# Fitting a Helical Minibinder to an AraC-Family Regulator

How does a small protein cover a surface where greasy side chains lie among arginines and histidines? Burying nonpolar groups is favorable, but stripping water from polar ones has a cost. This is the problem posed by a site on an AraC-family transcriptional regulator from Rhizobiaceae.

Target sequence, possibly a single domain: MDFIETNLASPLHLADIARAAGLSPMHFAAGFRSATGLSPHAYVRDRRIERAKTKLMSDEMRIDEIAIDVGFRSQTHFITVFRRQTGQPPARWRRCSA

Starting binder, 79 residues: MEELRRRMRELTYRWMYYFMRDVDAKRERDRIARSPRANTPEGRRRMAELERLRSYYYKRQEEIAEEMDRVAEEIRRLQ

The structures here are modelled, and every statement about binding is a prediction drawn from them, not a measurement. The binder meets the target with two helices. All replacements are in the binder, and each mutant is made from, and compared with, the best design so far.

## Across the two helices

Q: What happens on changing arginine 27 to valine in the first helix and glutamate 62 to methionine in the second?

A: Predicted affinity is lower, so the starting design stays. Arg27 normally forms a salt bridge with target Asp16 and a hydrogen bond to the backbone of target Leu12, while Glu62 hydrogen-bonds to target His77. Nonpolar side chains cannot reproduce those bonds, but the mutant has no reliable bound structure, and either loss could be responsible.

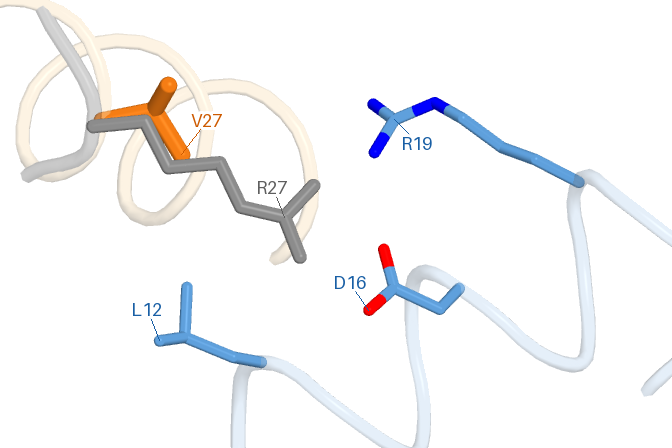
Arginine 27 to valine, overlaid on the earlier pose, with the old side chain gray, the new one orange and target Leu12, Asp16 and Arg19 blue. Dashes in these pictures mark polar contacts in a single prediction; the text follows the consensus of the predictions, so the two can differ.

Q: What about methionine 8 to glutamine, early in the first helix, with alanine 65 to glycine in the second?

A: This pair has higher predicted affinity and is carried forward. Met8 has no consistent partner, whereas Gln8 grazes target Arg33. Glycine gives up most of alanine's contact with target His41. Elsewhere, binder Met16 reaches target Pro25 and binder Asp69 pairs with target Arg45, so the benefit may come from a resettling of the interface.

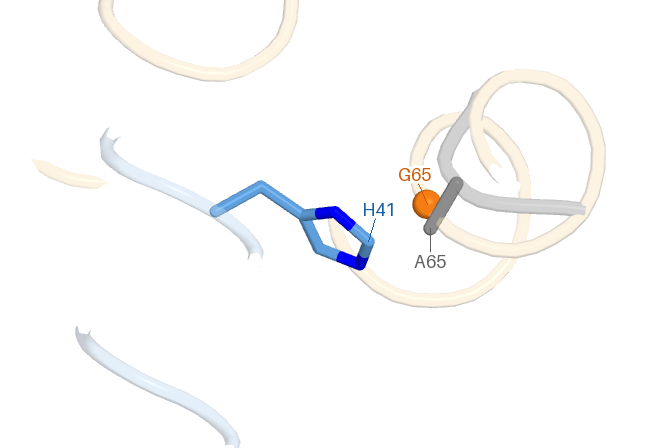
Alanine 65 to glycine beside target His41.

Q: Suppose we change glutamate 10 to valine in the first helix and aspartate 69 to serine in the second?

A: Predicted affinity is far lower, and neither is kept. Glu10 only brushes target Met26, while Asp69 forms salt bridges with target Arg45 and Arg84. Those bridges seem the larger loss, although the mutant cannot be placed with confidence and the two effects are mixed.

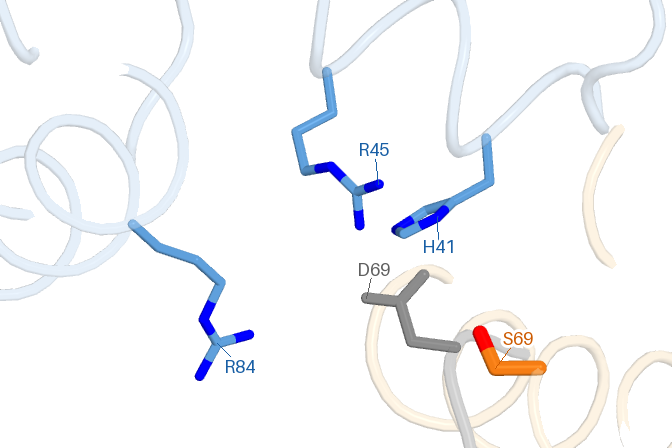
Aspartate 69 to serine near target His41, Arg45 and Arg84.

Q: How does the second helix take tyrosine 58 to glutamine with glutamate 62 to isoleucine?

A: The result is far lower predicted affinity, and both are dropped. Tyr58 lies against target Phe72 and Arg73, hydrogen-bonding to that arginine's backbone and to target His77, which Glu62 also engages. Disturbing both partners of the histidine may be too much, though the new contacts are uncertain.

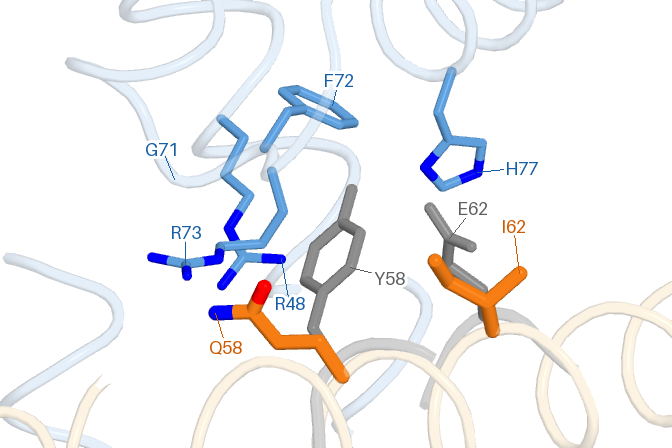
Tyrosine 58 to glutamine and glutamate 62 to isoleucine, overlaid on the earlier pose near target Phe72, Arg73 and His77.

## The aromatic side chains and their surroundings

Q: What follows from tryptophan 15 to serine, in the first helix?

A: Predicted affinity is much lower, so tryptophan stays. Its broad ring covers target Pro40, His41 and Val44. Serine yields no convincing complex, presumably because it is too small and polar to cover that patch.

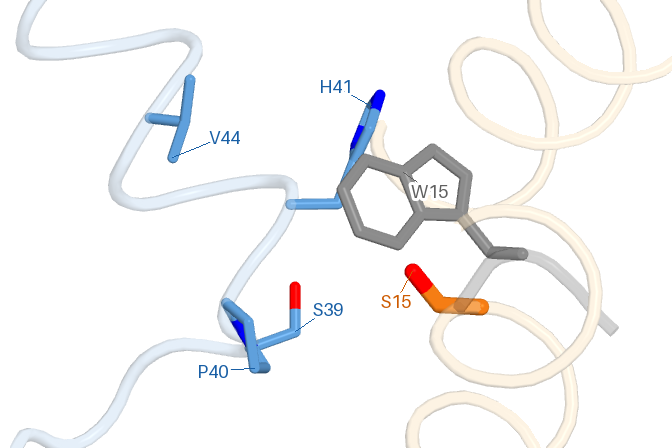
Tryptophan 15 to serine facing target Pro40, His41 and Val44.

Q: And aspartate 69 to serine by itself?

A: Alone, it gives far lower predicted affinity and is discarded. The earlier pair therefore needs no contribution from Val10 to explain its result. No dependable structure emerges, but a plausible reading is that serine gives up the bridges to target Arg45 and Arg84 without an adequate substitute.

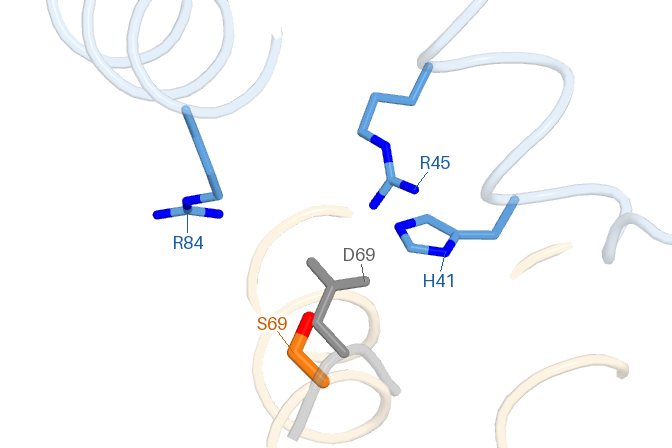
Aspartate 69 to serine, overlaid on the earlier pose near target Arg45 and Arg84.

Q: What does tyrosine 58 to alanine do?

A: Predicted affinity is about the same, and tyrosine is retained. Alanine still touches target Arg73 but loses target Phe72 and the hydrogen bonds, and binder Glu51 loses its bridge to that arginine. New contacts may compensate: binder Thr12 meets target Met26, and binder Glu66 hydrogen-bonds to target His77. A well-connected residue can still be replaceable.

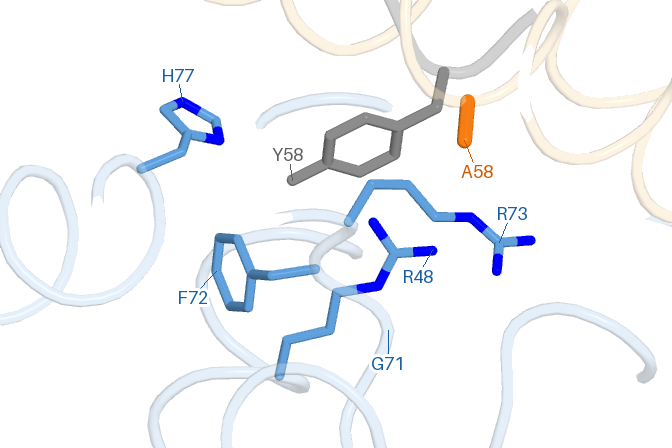
Tyrosine 58 to alanine beside target Phe72, Arg73 and His77.

Q: How about phenylalanine 19 to leucine, in the first helix?

A: Far lower predicted affinity follows, so phenylalanine remains. Its ring rests on target Pro11, Leu14, Ala15 and Val44, whereas the leucine mutant has no trustworthy placement. Since both are hydrophobic, this patch probably depends on the ring's reach and flat shape.

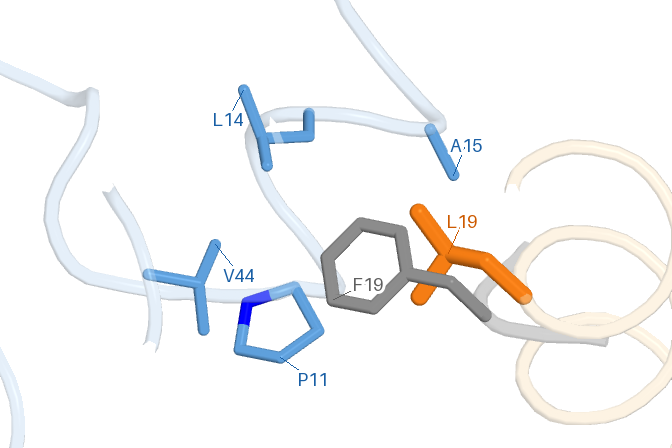
Phenylalanine 19 to leucine among target Pro11, Leu14, Ala15 and Val44.

Q: What if threonine 12 to tryptophan, in the first helix, accompanies tyrosine 58 to glutamate?

A: Predicted affinity is much lower, and the pair is set aside. Thr12 only skims target Ala29 and Arg33. Tryptophan might crowd that spot, or glutamate might sit poorly near target Phe72, where the tyrosine ring lay. Without a credible complex, we cannot tell.

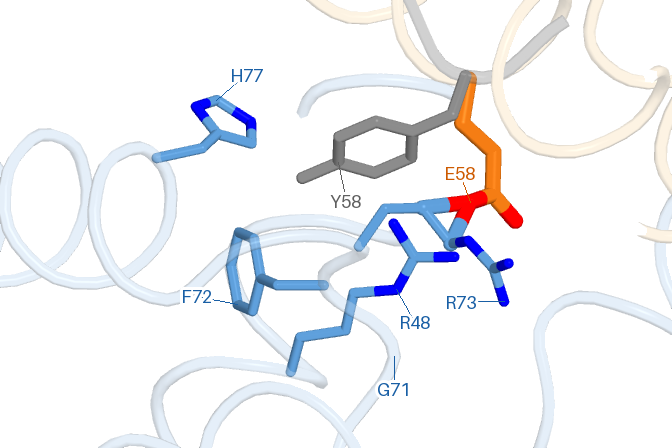
Tyrosine 58 to glutamate near target Phe72, Arg73 and His77.

Q: Where does tyrosine 58 to leucine leave us?

A: Predicted affinity is essentially level, and tyrosine again stays. Leucine makes only glancing contact with target Arg48, Gly71 and Arg73. That last arginine trades binder Glu51 and Ser55 for Lys59 and Glu62 and escapes the like charge of binder Arg54, which may offset the missing ring.

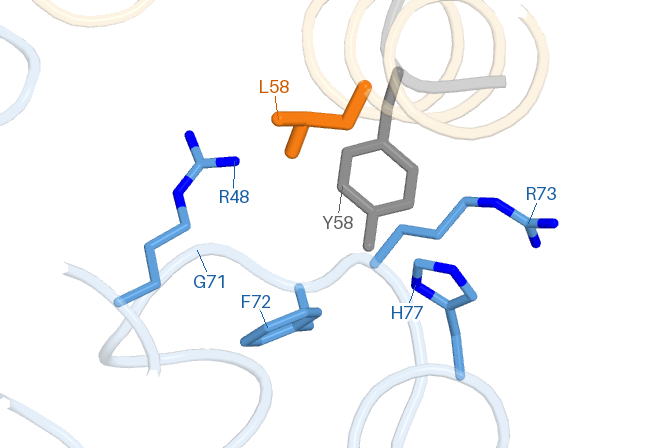
Tyrosine 58 to leucine near target Arg48, Gly71 and Arg73.

## Around the target's Pro40 and His41

Q: What comes of methionine 68 to aspartate, in the second helix?

A: Predicted affinity is higher, making this the best design so far. Methionine leans on target His41, while aspartate hydrogen-bonds to Ser39 in a target loop, suggesting that this spot suits a short hydrogen-bond acceptor. Binder Gln8 also settles against target Arg33, and binder Thr12 against target Ala29 and Pro40, although binder Met16 leaves target Pro25.

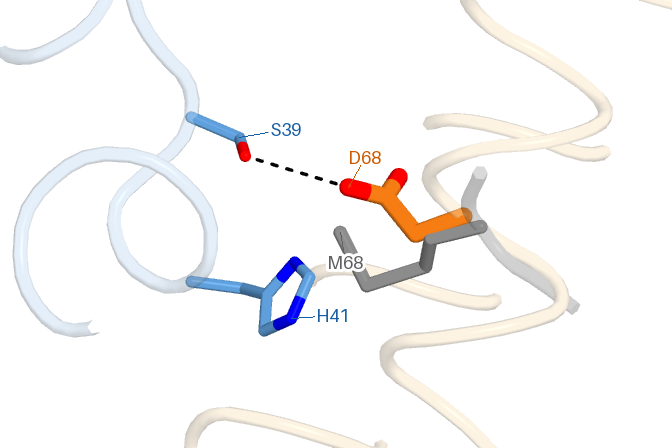
Methionine 68 to aspartate beside target Ser39 and His41.

Q: Now, what of glutamine 8 to aspartate with aspartate 69 to lysine?

A: Together they give lower predicted affinity and are not kept. Asp8 turns a packing contact with target Arg33 into a salt bridge. Lys69, however, forfeits the bridge to target Arg45 and brings positive charge near target Arg84, and binder Asp68 loses its bond to target Ser39. These costs probably outweigh the new bridge.

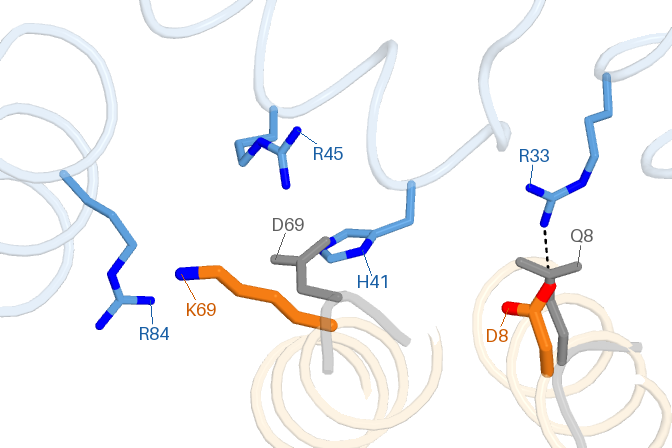
Aspartate 69 to lysine and glutamine 8 to aspartate, with target Arg33, Arg45 and Arg84.

Q: How does methionine 16 to tyrosine, in the first helix, fare with arginine 54 to tryptophan in the second?

A: Predicted affinity is far lower, and both are rejected. Met16 fits against target Phe28 and Pro40; tyrosine keeps Phe28 but exchanges Pro40 for target Ala18 and Pro25. Trp54 removes a like charge near target Arg73 yet finds no lasting partner. Binder Glu51 and Glu66 lose salt bridges while Asp68 gains one, so the bulkier residues may shift the fit, though neither can be singled out.

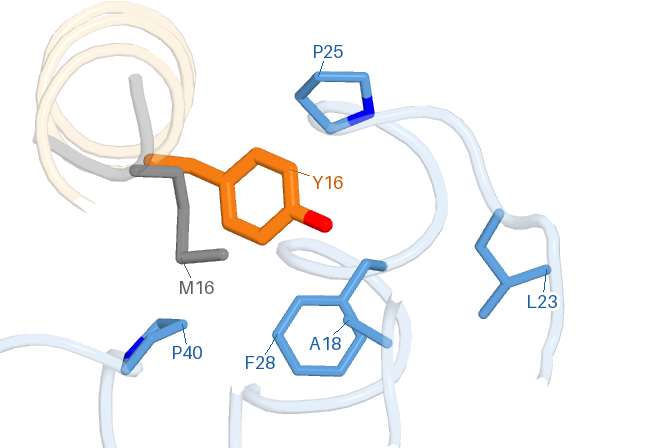
Methionine 16 to tyrosine among target Ala18, Pro25, Phe28 and Pro40.

Q: What would you expect from aspartate 69 to threonine?

A: Predicted affinity hardly moves, and aspartate stays. A hydrogen bond to target Arg45 replaces the salt bridge, binder Asp68 gains a bond to target His41, and binder Thr12 leaves target Ala29. A charge at 69 thus appears dispensable here. The contrast with serine could reflect threonine itself or the neighboring Asp68, which the serine mutants lack.

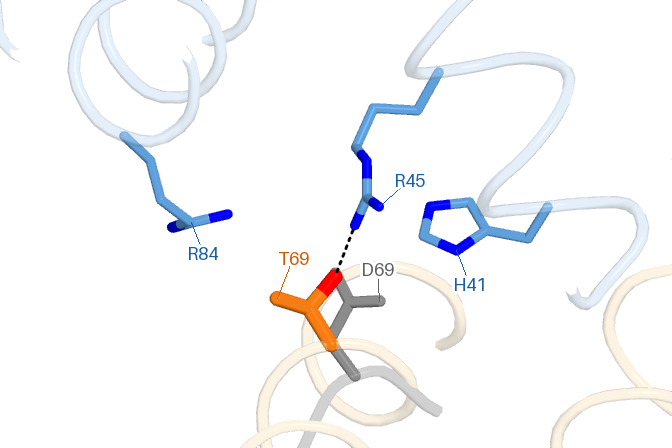
Aspartate 69 to threonine near target His41, Arg45 and Arg84.

## Beside the target's Arg33, Arg73 and Arg19

Q: What happens with glutamine 8 to phenylalanine and tyrosine 58 to phenylalanine?

A: This mutant's predicted affinity is lower, so it goes no further. Phe8 contacts target Arg33 much as glutamine does. Phe58 stays against target Phe72 and Arg73 but lacks tyrosine's hydrogen bonds, and binder Glu66 loses a bridge to target Arg84. Alanine and leucine at 58 also lack those hydrogen bonds, so the missing hydroxyl alone is an unconvincing explanation.

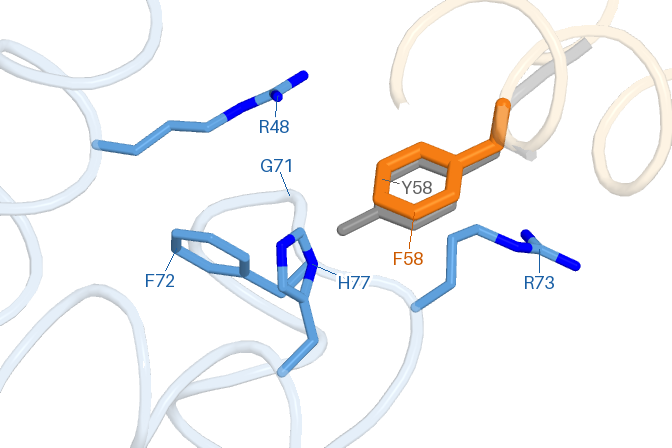
Tyrosine 58 to phenylalanine beside target Phe72, Arg73 and His77.

Q: And threonine 12 to aspartate with valine 23 to aspartate, both in the first helix?

A: Predicted affinity is higher, and both join the best design so far. Asp12 keeps target Pro40, trades target Ala29 for Ser39 and forms a salt bridge with target Arg33. Asp23 preserves valine's contact with target Ala15 and adds a bridge to target Arg19. Binder Met16, Met20 and Arg27 gain packing too. Charge pairing likely helps, though the credit cannot be divided.

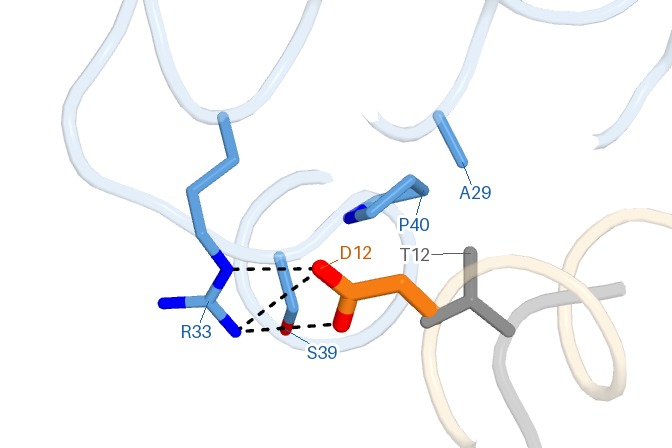
Threonine 12 to aspartate among target Ala29, Arg33, Ser39 and Pro40.

Q: What does arginine 27 to methionine bring?

A: Predicted affinity is about unchanged, and arginine stays. Arg27 pairs with target Asp16 but also lies against the positively charged target Arg19, which methionine scarcely reaches. Losing attraction and repulsion together may roughly cancel, even though binder Asp69 also loses its bridge to target Arg84.

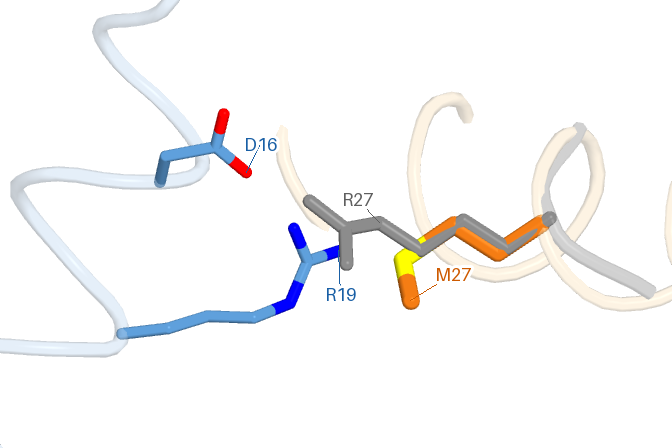
Arginine 27 to methionine near target Asp16 and Arg19.

## The whole interface

The best design overall differs from the start by Gln8, Asp12, Asp23, Gly65 and Asp68, and its predicted affinity is far higher, with a confidently modelled interface.

Its sequence: MEELRRRQRELDYRWMYYFMRDDDAKRERDRIARSPRANTPEGRRRMAELERLRSYYYKRQEEIGEEDDRVAEEIRRLQ

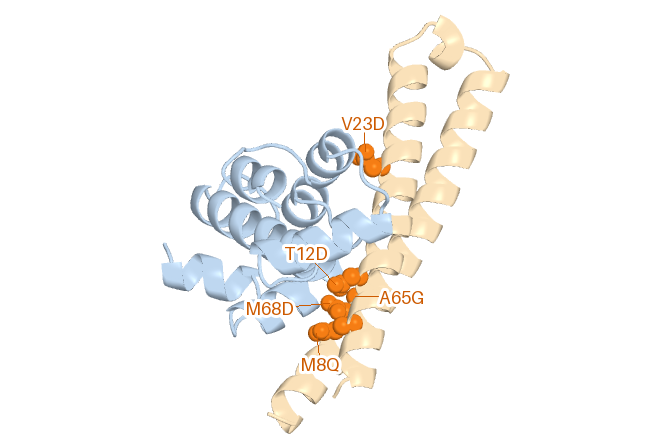
The final complex, with the target pale blue, the binder pale orange and side chains that differ from the start as orange spheres.

The predictions favor a nonpolar core on the binder's first helix: Trp15 over target Pro40, His41 and Val44, and Phe19 over target Leu14, Ala15 and Val44. Flexible Met16 appears to suit target Phe28, although it is never varied alone.

Around that core, they favor short acidic side chains: Asp12 facing target Arg33, Asp23 facing target Arg19, and Asp68 bonding to target Ser39 and His41. Binder position 69 does best with a partner for target Arg45, either aspartate or, with Asp68 present, threonine. Binder positions 27 and 58 are more forgiving, with methionine tolerated at the former and alanine or leucine at the latter.

The predictions argue against shrinking binder Trp15 or Phe19, placing serine at 69, and replacing Tyr58 and Glu62 together. They also suggest, from a paired replacement only, keeping positive charge out of position 69, where it would face the target's arginines.